# Designing a minibinder against a bacterial protein-tyrosine-phosphatase

The target is a protein-tyrosine-phosphatase from Betaproteobacteria, or possibly one domain of it.

Target sequence: MFKILLVCMGNICRSPLAASVMHAEVARRQLADRVALDSAGTLGAHQGEKADRRAVALAQERGYDQILRERARKVIDEDFDRFDLILAMDRDNLGQLQRICPEHHQHKLHLFLEYAGVEERSEVPDPYYGNAAGFETVLRLCEQGVDGVLRRVVQTW

The binder is a helical miniprotein of 65 residues.

Starting sequence: SKLRELEALFREFEKAFYEIYQLAKALGVADEEDFREMWAVYDAVDEIVERAEKLAEENGLDDLF

The site on the target is built mostly from loops, which supply M9, G10 and I12, the stretch from T42 to H46, E49, K74, D90, D126, Y128 and Y129. Target helices add R14, D92, Q96 and R99. The binder faces this surface with its first and second helices.

Every structure and outcome here is a computed prediction, untested by experiment. Each candidate carries one or more substitutions in the binder and is compared with the parent, the best design up to that point.

1. Is it correct to say that F10I + E19P is predicted to outperform the parent? No, it underperforms, and the model cannot place it reliably on the target. In the parent's first helix, F10 only grazes target K74, while E19 hydrogen-bonds to target Y128 and Y129. Proline cannot make those bonds and tends to disrupt helices, which makes it the likelier culprit, though the substitutions are not tested separately.

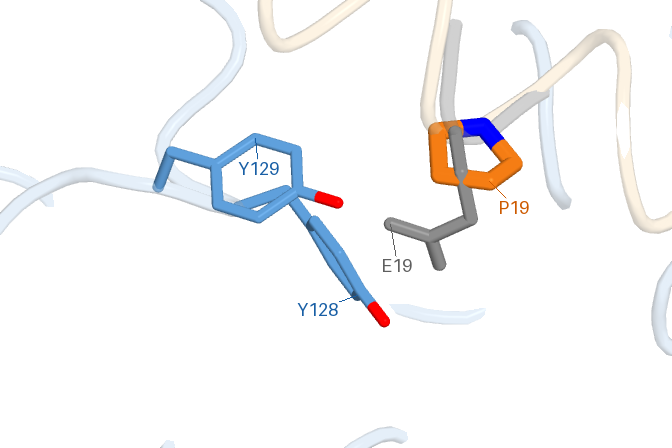
E19P beside target Y128 and Y129, with the old side chain gray, the new one orange and target residues blue. Each close-up shows one of several predicted models, with close polar atoms joined by dashes; the text follows the consensus of the predictions, so the two can differ.

2. Would E14L be expected to bind less well than the parent? Yes, much weaker binding is predicted, with no dependable placement. Binder E14, in the first helix, lies against target G44 and A45, hydrogen-bonds to the G44 backbone and forms a salt bridge with target K74. Leucine offers only hydrocarbon, which probably suits this polar loop edge poorly.

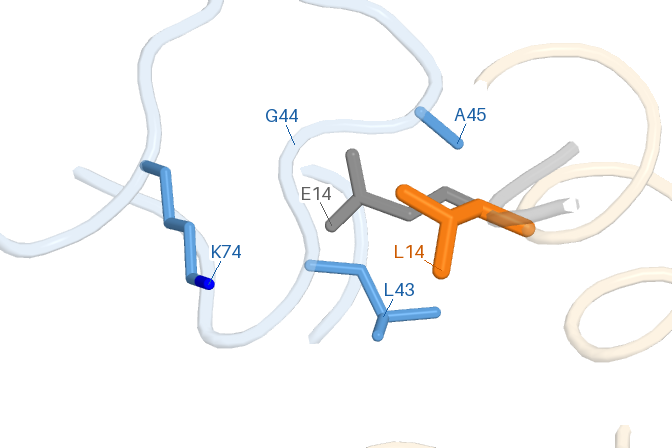
E14L with target L43, G44, A45 and K74.

3. True or false: A40W is predicted to bind less tightly than the parent. False; predicted binding is roughly equal, and the parent stays. Binder A40, in the second helix, just brushes target R99, and tryptophan finds no lasting partner. The position seems to have room for bulk but nothing to gain from it.

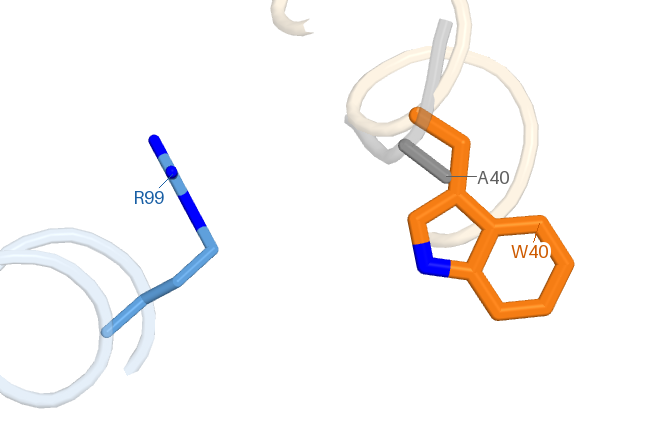
A40W near target R99.

4. Is E14Y + A40R expected to hold onto the target as well as the parent does? No, its modelled hold is far poorer, and its position becomes uncertain. Tyrosine replaces the glutamate that meets the target's G44 backbone and K74 with a bulky ring, while arginine brings positive charge near target R99. Either could hurt, although the earlier single substitutions cast more suspicion on binder position 14.

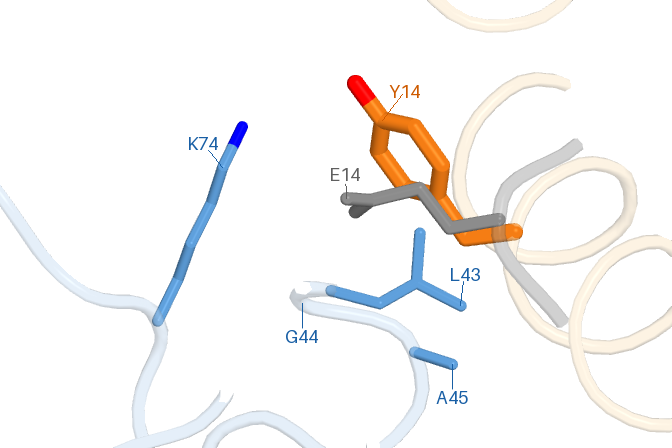
E14Y with target L43, G44, A45 and K74.

5. Where does Q22H + W39Y land relative to the parent in predicted binding? On par, so neither substitution is kept. In the first helix, histidine preserves Q22's hydrogen bond to target D126 and its contact with Y128 and Y129. In the second, W39 covers target M9, L43, D92 and Q96 and hydrogen-bonds to D92, whereas tyrosine only rests against D92 and Q96. Binder Y18 also loses target L43. The contacts do not explain why these losses cost nothing here.

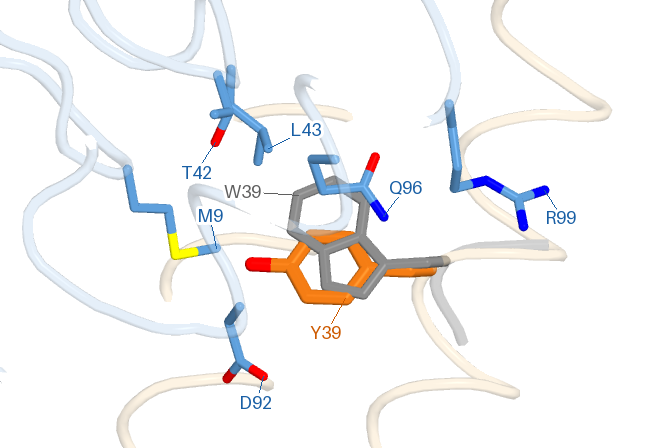
W39Y with target M9, T42, L43, D92, Q96 and R99.

6. Does D43N + D46E cost anything in predicted binding? No, it gains, and this candidate becomes the parent. Both positions are in the second helix. Binder D43 has a salt bridge with target R99; asparagine instead lies against R99 and hydrogen-bonds to both it and Q96. At binder position 46, the longer glutamate keeps the salt bridge with target K74 and also reaches R99. This broader polar network may explain the gain, which belongs to the pair.

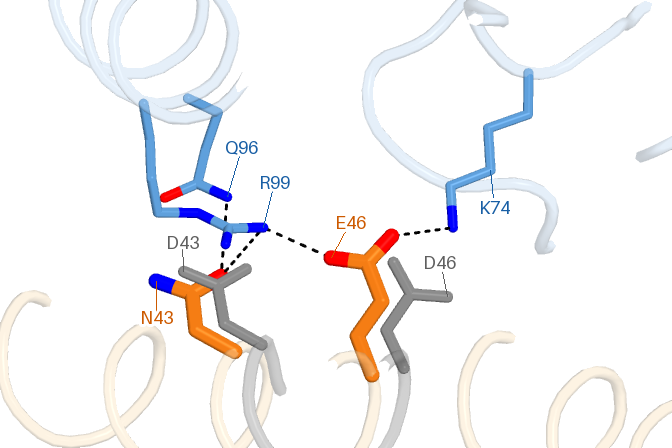
D43N + D46E with target K74, Q96 and R99.

7. Is it correct to say that K15D + A26R is predicted to bind better than the parent? No, it is computed to underperform and is dropped. In the first helix, K15 rests on target A45, which the shorter aspartate hardly reaches. Arginine keeps A26's contact with target Y129 and adds a backbone hydrogen bond, but binder E19 stops lying against target Y128. Those losses, and perhaps a new negative charge near target E49, may outweigh the added bond.

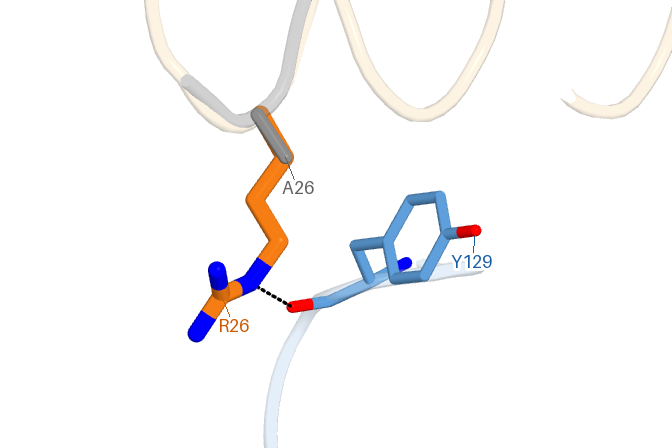
A26R beside target Y129.

8. Would weaker binding be expected from E19R + E46L? Yes, the prediction falls below the parent's. Arginine at binder position 19 keeps the hydrogen bond to target Y129 but lets go of Y128. Leucine at binder position 46 gives up the salt bridges with target K74 and R99 and merely skims K74. Both substitutions remove an acid with specific partners, so either could be responsible.

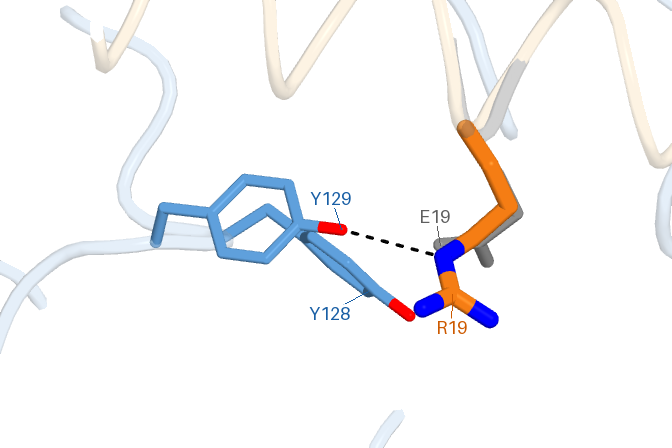
E19R with target Y128 and Y129.

9. True or false: E14Q is predicted to bind less tightly than the parent. False; it is predicted to bind more tightly and becomes the new parent. Glutamine keeps the contact with target A45 but loses those with G44 and K74, and binder Y42 loses its hydrogen bond to K74. Meanwhile, binder K15 trades simple contact with target A45 for a hydrogen bond to its backbone and a salt bridge with target E49. The gain may come from this neighbor's new arrangement. Position 14 evidently needs no charge, and glutamine retains the length and polarity of glutamate.

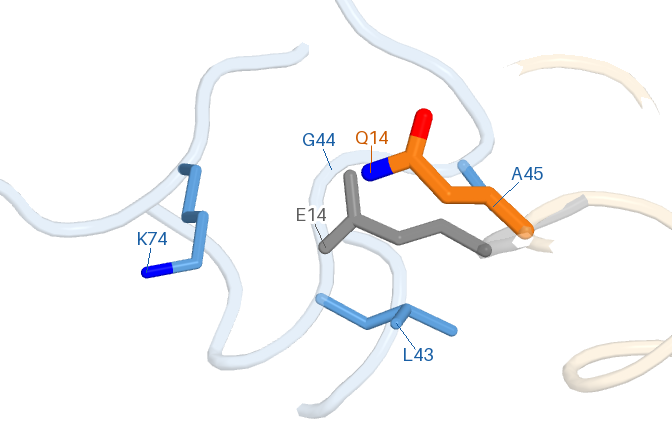
E14Q with target L43, G44, A45 and K74.

10. Is W39Y, on its own, expected to hold on as well as the parent? No, it is predicted to hold on far less well. In this parent, binder W39 spans target M9, T42, L43 and Q96 and hydrogen-bonds to D92. Tyrosine keeps L43 and Q96 and bonds to T42, but loses M9 and D92, and binder F17 also slips off M9. The larger indole seems to bridge the site better here, although tyrosine was tolerated alongside Q22H in the starting design.

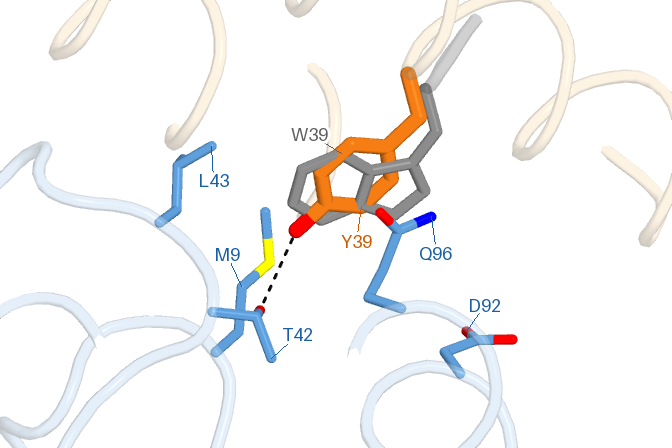
W39Y with target M9, T42, L43, D92 and Q96.

11. Where does Y18F + Y21F land in predicted binding? Above the parent, which it replaces. Each substitution removes a hydroxyl from a ring in the first helix. Binder F18 keeps tyrosine's contacts with target M9, G10, L43, A45, H46 and Y128, and adds I12. Binder F21 stays on target M9 and touches D92 without the former hydrogen bond. Binder K25 gains a salt bridge with target D126, despite approaching the like-charged R14. Plain rings may settle better into this partly hydrophobic hollow, though their separate contributions are unknown.

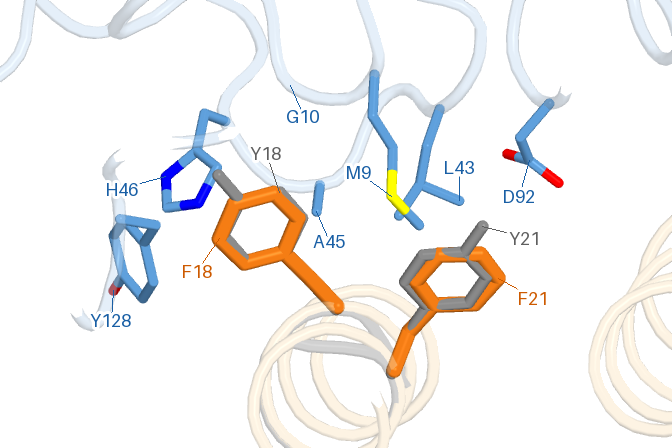
Y18F + Y21F with target M9, G10, L43, A45, H46, D92 and Y128.

12. Does Q14E + W39Y cost anything in predicted binding? Yes, computed binding drops, and the parent stands. Glutamate recovers the hydrogen bond to the target's G44 backbone, but not the K74 salt bridge. Tyrosine bonds to target T42 and loses M9, L43 and D92. Binder F18 leaves target I12, and binder K25 switches from target D126 to D90 and D92. The thinner hydrophobic contact is a plausible cause.

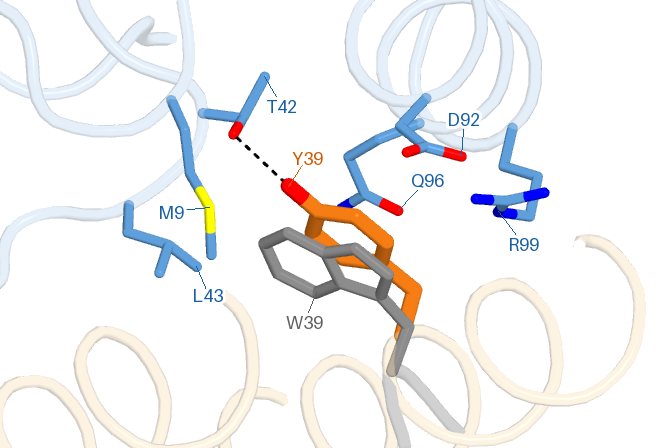
W39Y with target M9, T42, L43, D92, Q96 and R99.

13. Is it correct to say that W39Y alone is predicted to outperform the current parent? No, it underperforms by a wide margin. Tyrosine again bonds to target T42 while losing M9 and D92, and binder N43 loses its hydrogen bond to target R99. New contacts from binder K25 to target D90 and D92, and from binder F35 to D92, apparently do not compensate. Why the drop is larger without Q14E is unclear.

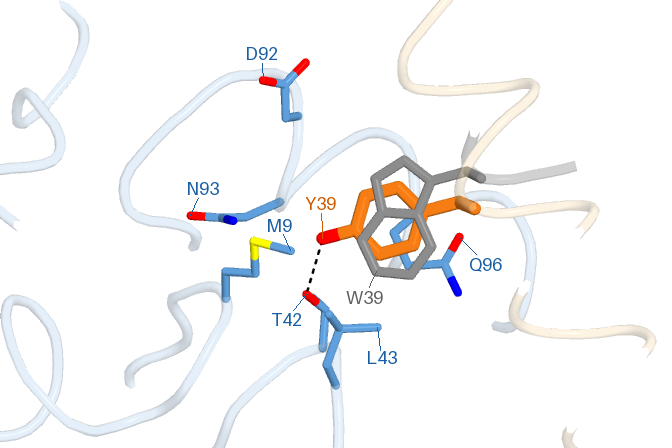
W39Y with target M9, T42, L43, D92, N93 and Q96.

14. Would W39Y + E46D be expected to bind less well than the parent? Yes, far weaker binding is predicted. Aspartate keeps binder E46's salt bridge with target K74, but tyrosine again lacks tryptophan's hold on target M9 and D92. Binder F17, F18 and F21 lose target M9, L43 and D92 respectively, despite gains elsewhere. W39Y alone produces a similar drop, so little can be concluded about E46D.

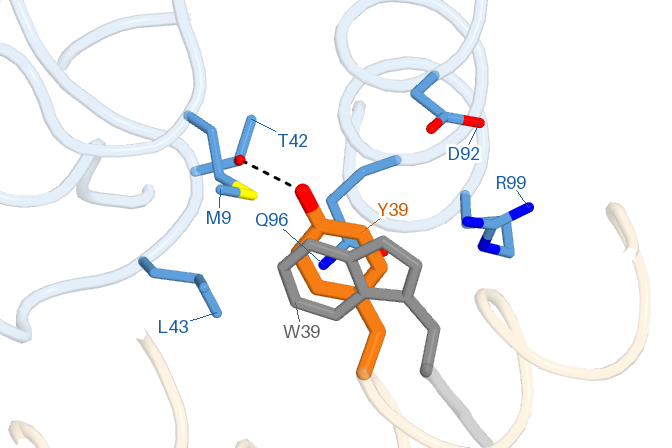
W39Y with target M9, T42, L43, D92, Q96 and R99.

15. True or false: K15R + E19F is predicted to bind less tightly than the parent. True, and it is set aside. Arginine keeps binder K15's salt bridge with target E49 but loses the bond to the A45 backbone. Phenylalanine lies against target Y128 but cannot make binder E19's hydrogen bonds to Y128 and Y129. Binder F18, Q22 and K25 also shed contacts. Preserving charge or packing without the hydrogen bonds appears insufficient.

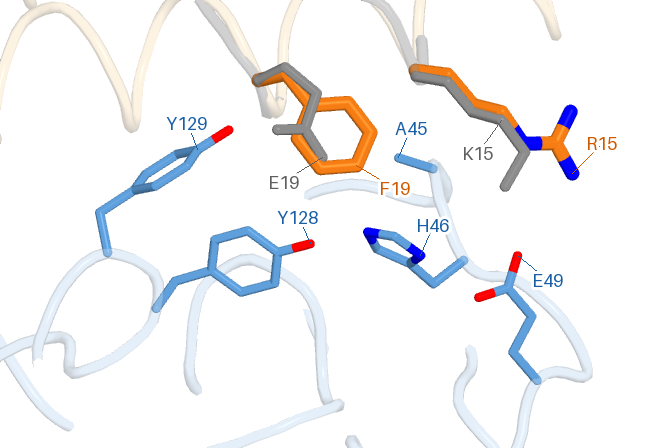
K15R + E19F with target A45, H46, E49, Y128 and Y129.

16. Is F35R + W39Y expected to hold on as well as the parent? No, its modelled hold is poorer. Binder F35, in the second helix, scarcely meets target D92, whereas arginine forms a salt bridge with it. Tyrosine retains only target L43 and Q96, and binder K25 moves from target D126 to D90 and D92. The drop is smaller than with W39Y alone, suggesting that arginine partly compensates.

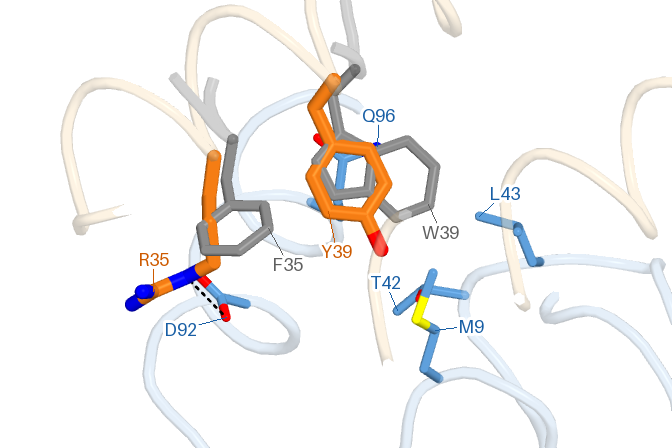
F35R + W39Y with target M9, T42, L43, D92 and Q96.

17. Where does A40D land relative to the parent in predicted binding? On par, so the parent stays. Neither alanine nor aspartate has a persistent contact with the target here. Together with the tryptophan result, this suggests that binder position 40 lies outside the working interface.

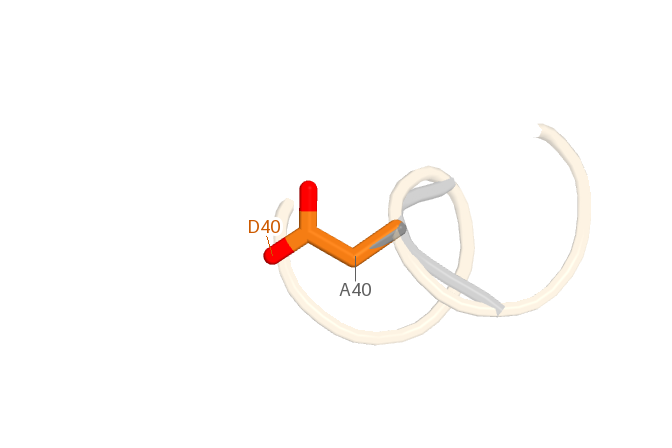
A40D, with no target residue close enough to be drawn.

18. Does Q14V + L23E cost anything in predicted binding? Yes, a great deal, and the model finds no reliable placement. In the parent's first helix, Q14 rests on target A45 and L23 on target Y129. Valine is short, nonpolar and less favorable in helices, while glutamate puts a charge where leucine meets an aromatic ring. The result echoes E14L, but either substitution could contribute.

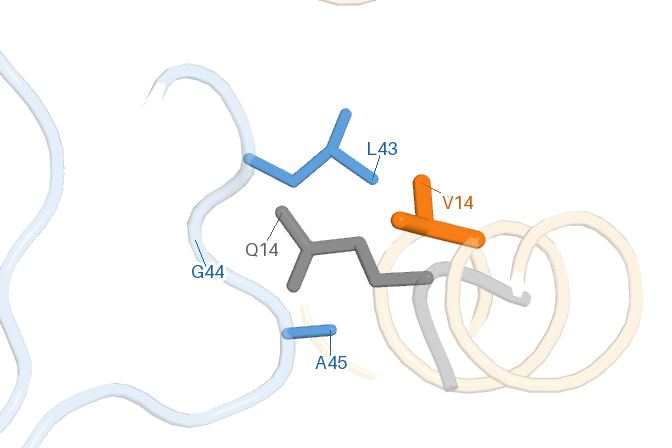
Q14V with target L43, G44 and A45.

The best design overall is candidate 11, which carries E14Q + Y18F + Y21F + D43N + D46E. It is predicted to bind far better than the starting design, and its interface is modelled with confidence.

Final sequence: SKLRELEALFREFQKAFFEIFQLAKALGVADEEDFREMWAVYNAVEEIVERAEKLAEENGLDDLF

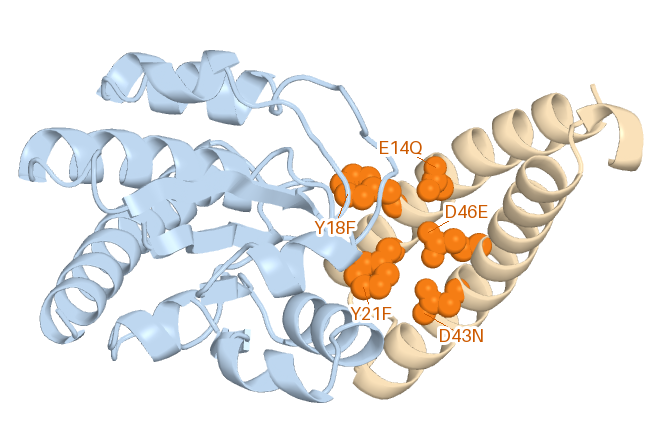
The final complex, with the target pale blue, the binder pale orange and the side chains that differ from the start as orange spheres.

What does this target want from a binder? The predictions favor an aromatic core around target M9 and L43, formed by binder F17, F18, F21 and W39, with Y42 alongside. Phenylalanine is preferred to tyrosine at positions 18 and 21, tested as a pair. Tryptophan is favored at 39, where it reaches target M9 and hydrogen-bonds to D92; tyrosine lowers predicted binding in every case except the early pairing with Q22H.

Around that core, the predictions favor well-matched polar side chains. Binder Q14 sits by target A45, and binder K15 engages the A45 backbone and E49. Binder E19 hydrogen-bonds to target Y128 and Y129, with binder L23 resting on Y129, while binder Q22 and K25 meet target D126. On the second helix, N43 and E46 suit the target's basic R99 and K74.

The predictions argue against nonpolar or aromatic side chains at binder position 14. They also disfavor replacing K15 or E19, or making position 46 hydrophobic, although that evidence comes only from paired substitutions. Binder position 40 accepts tryptophan or aspartate with no predicted benefit.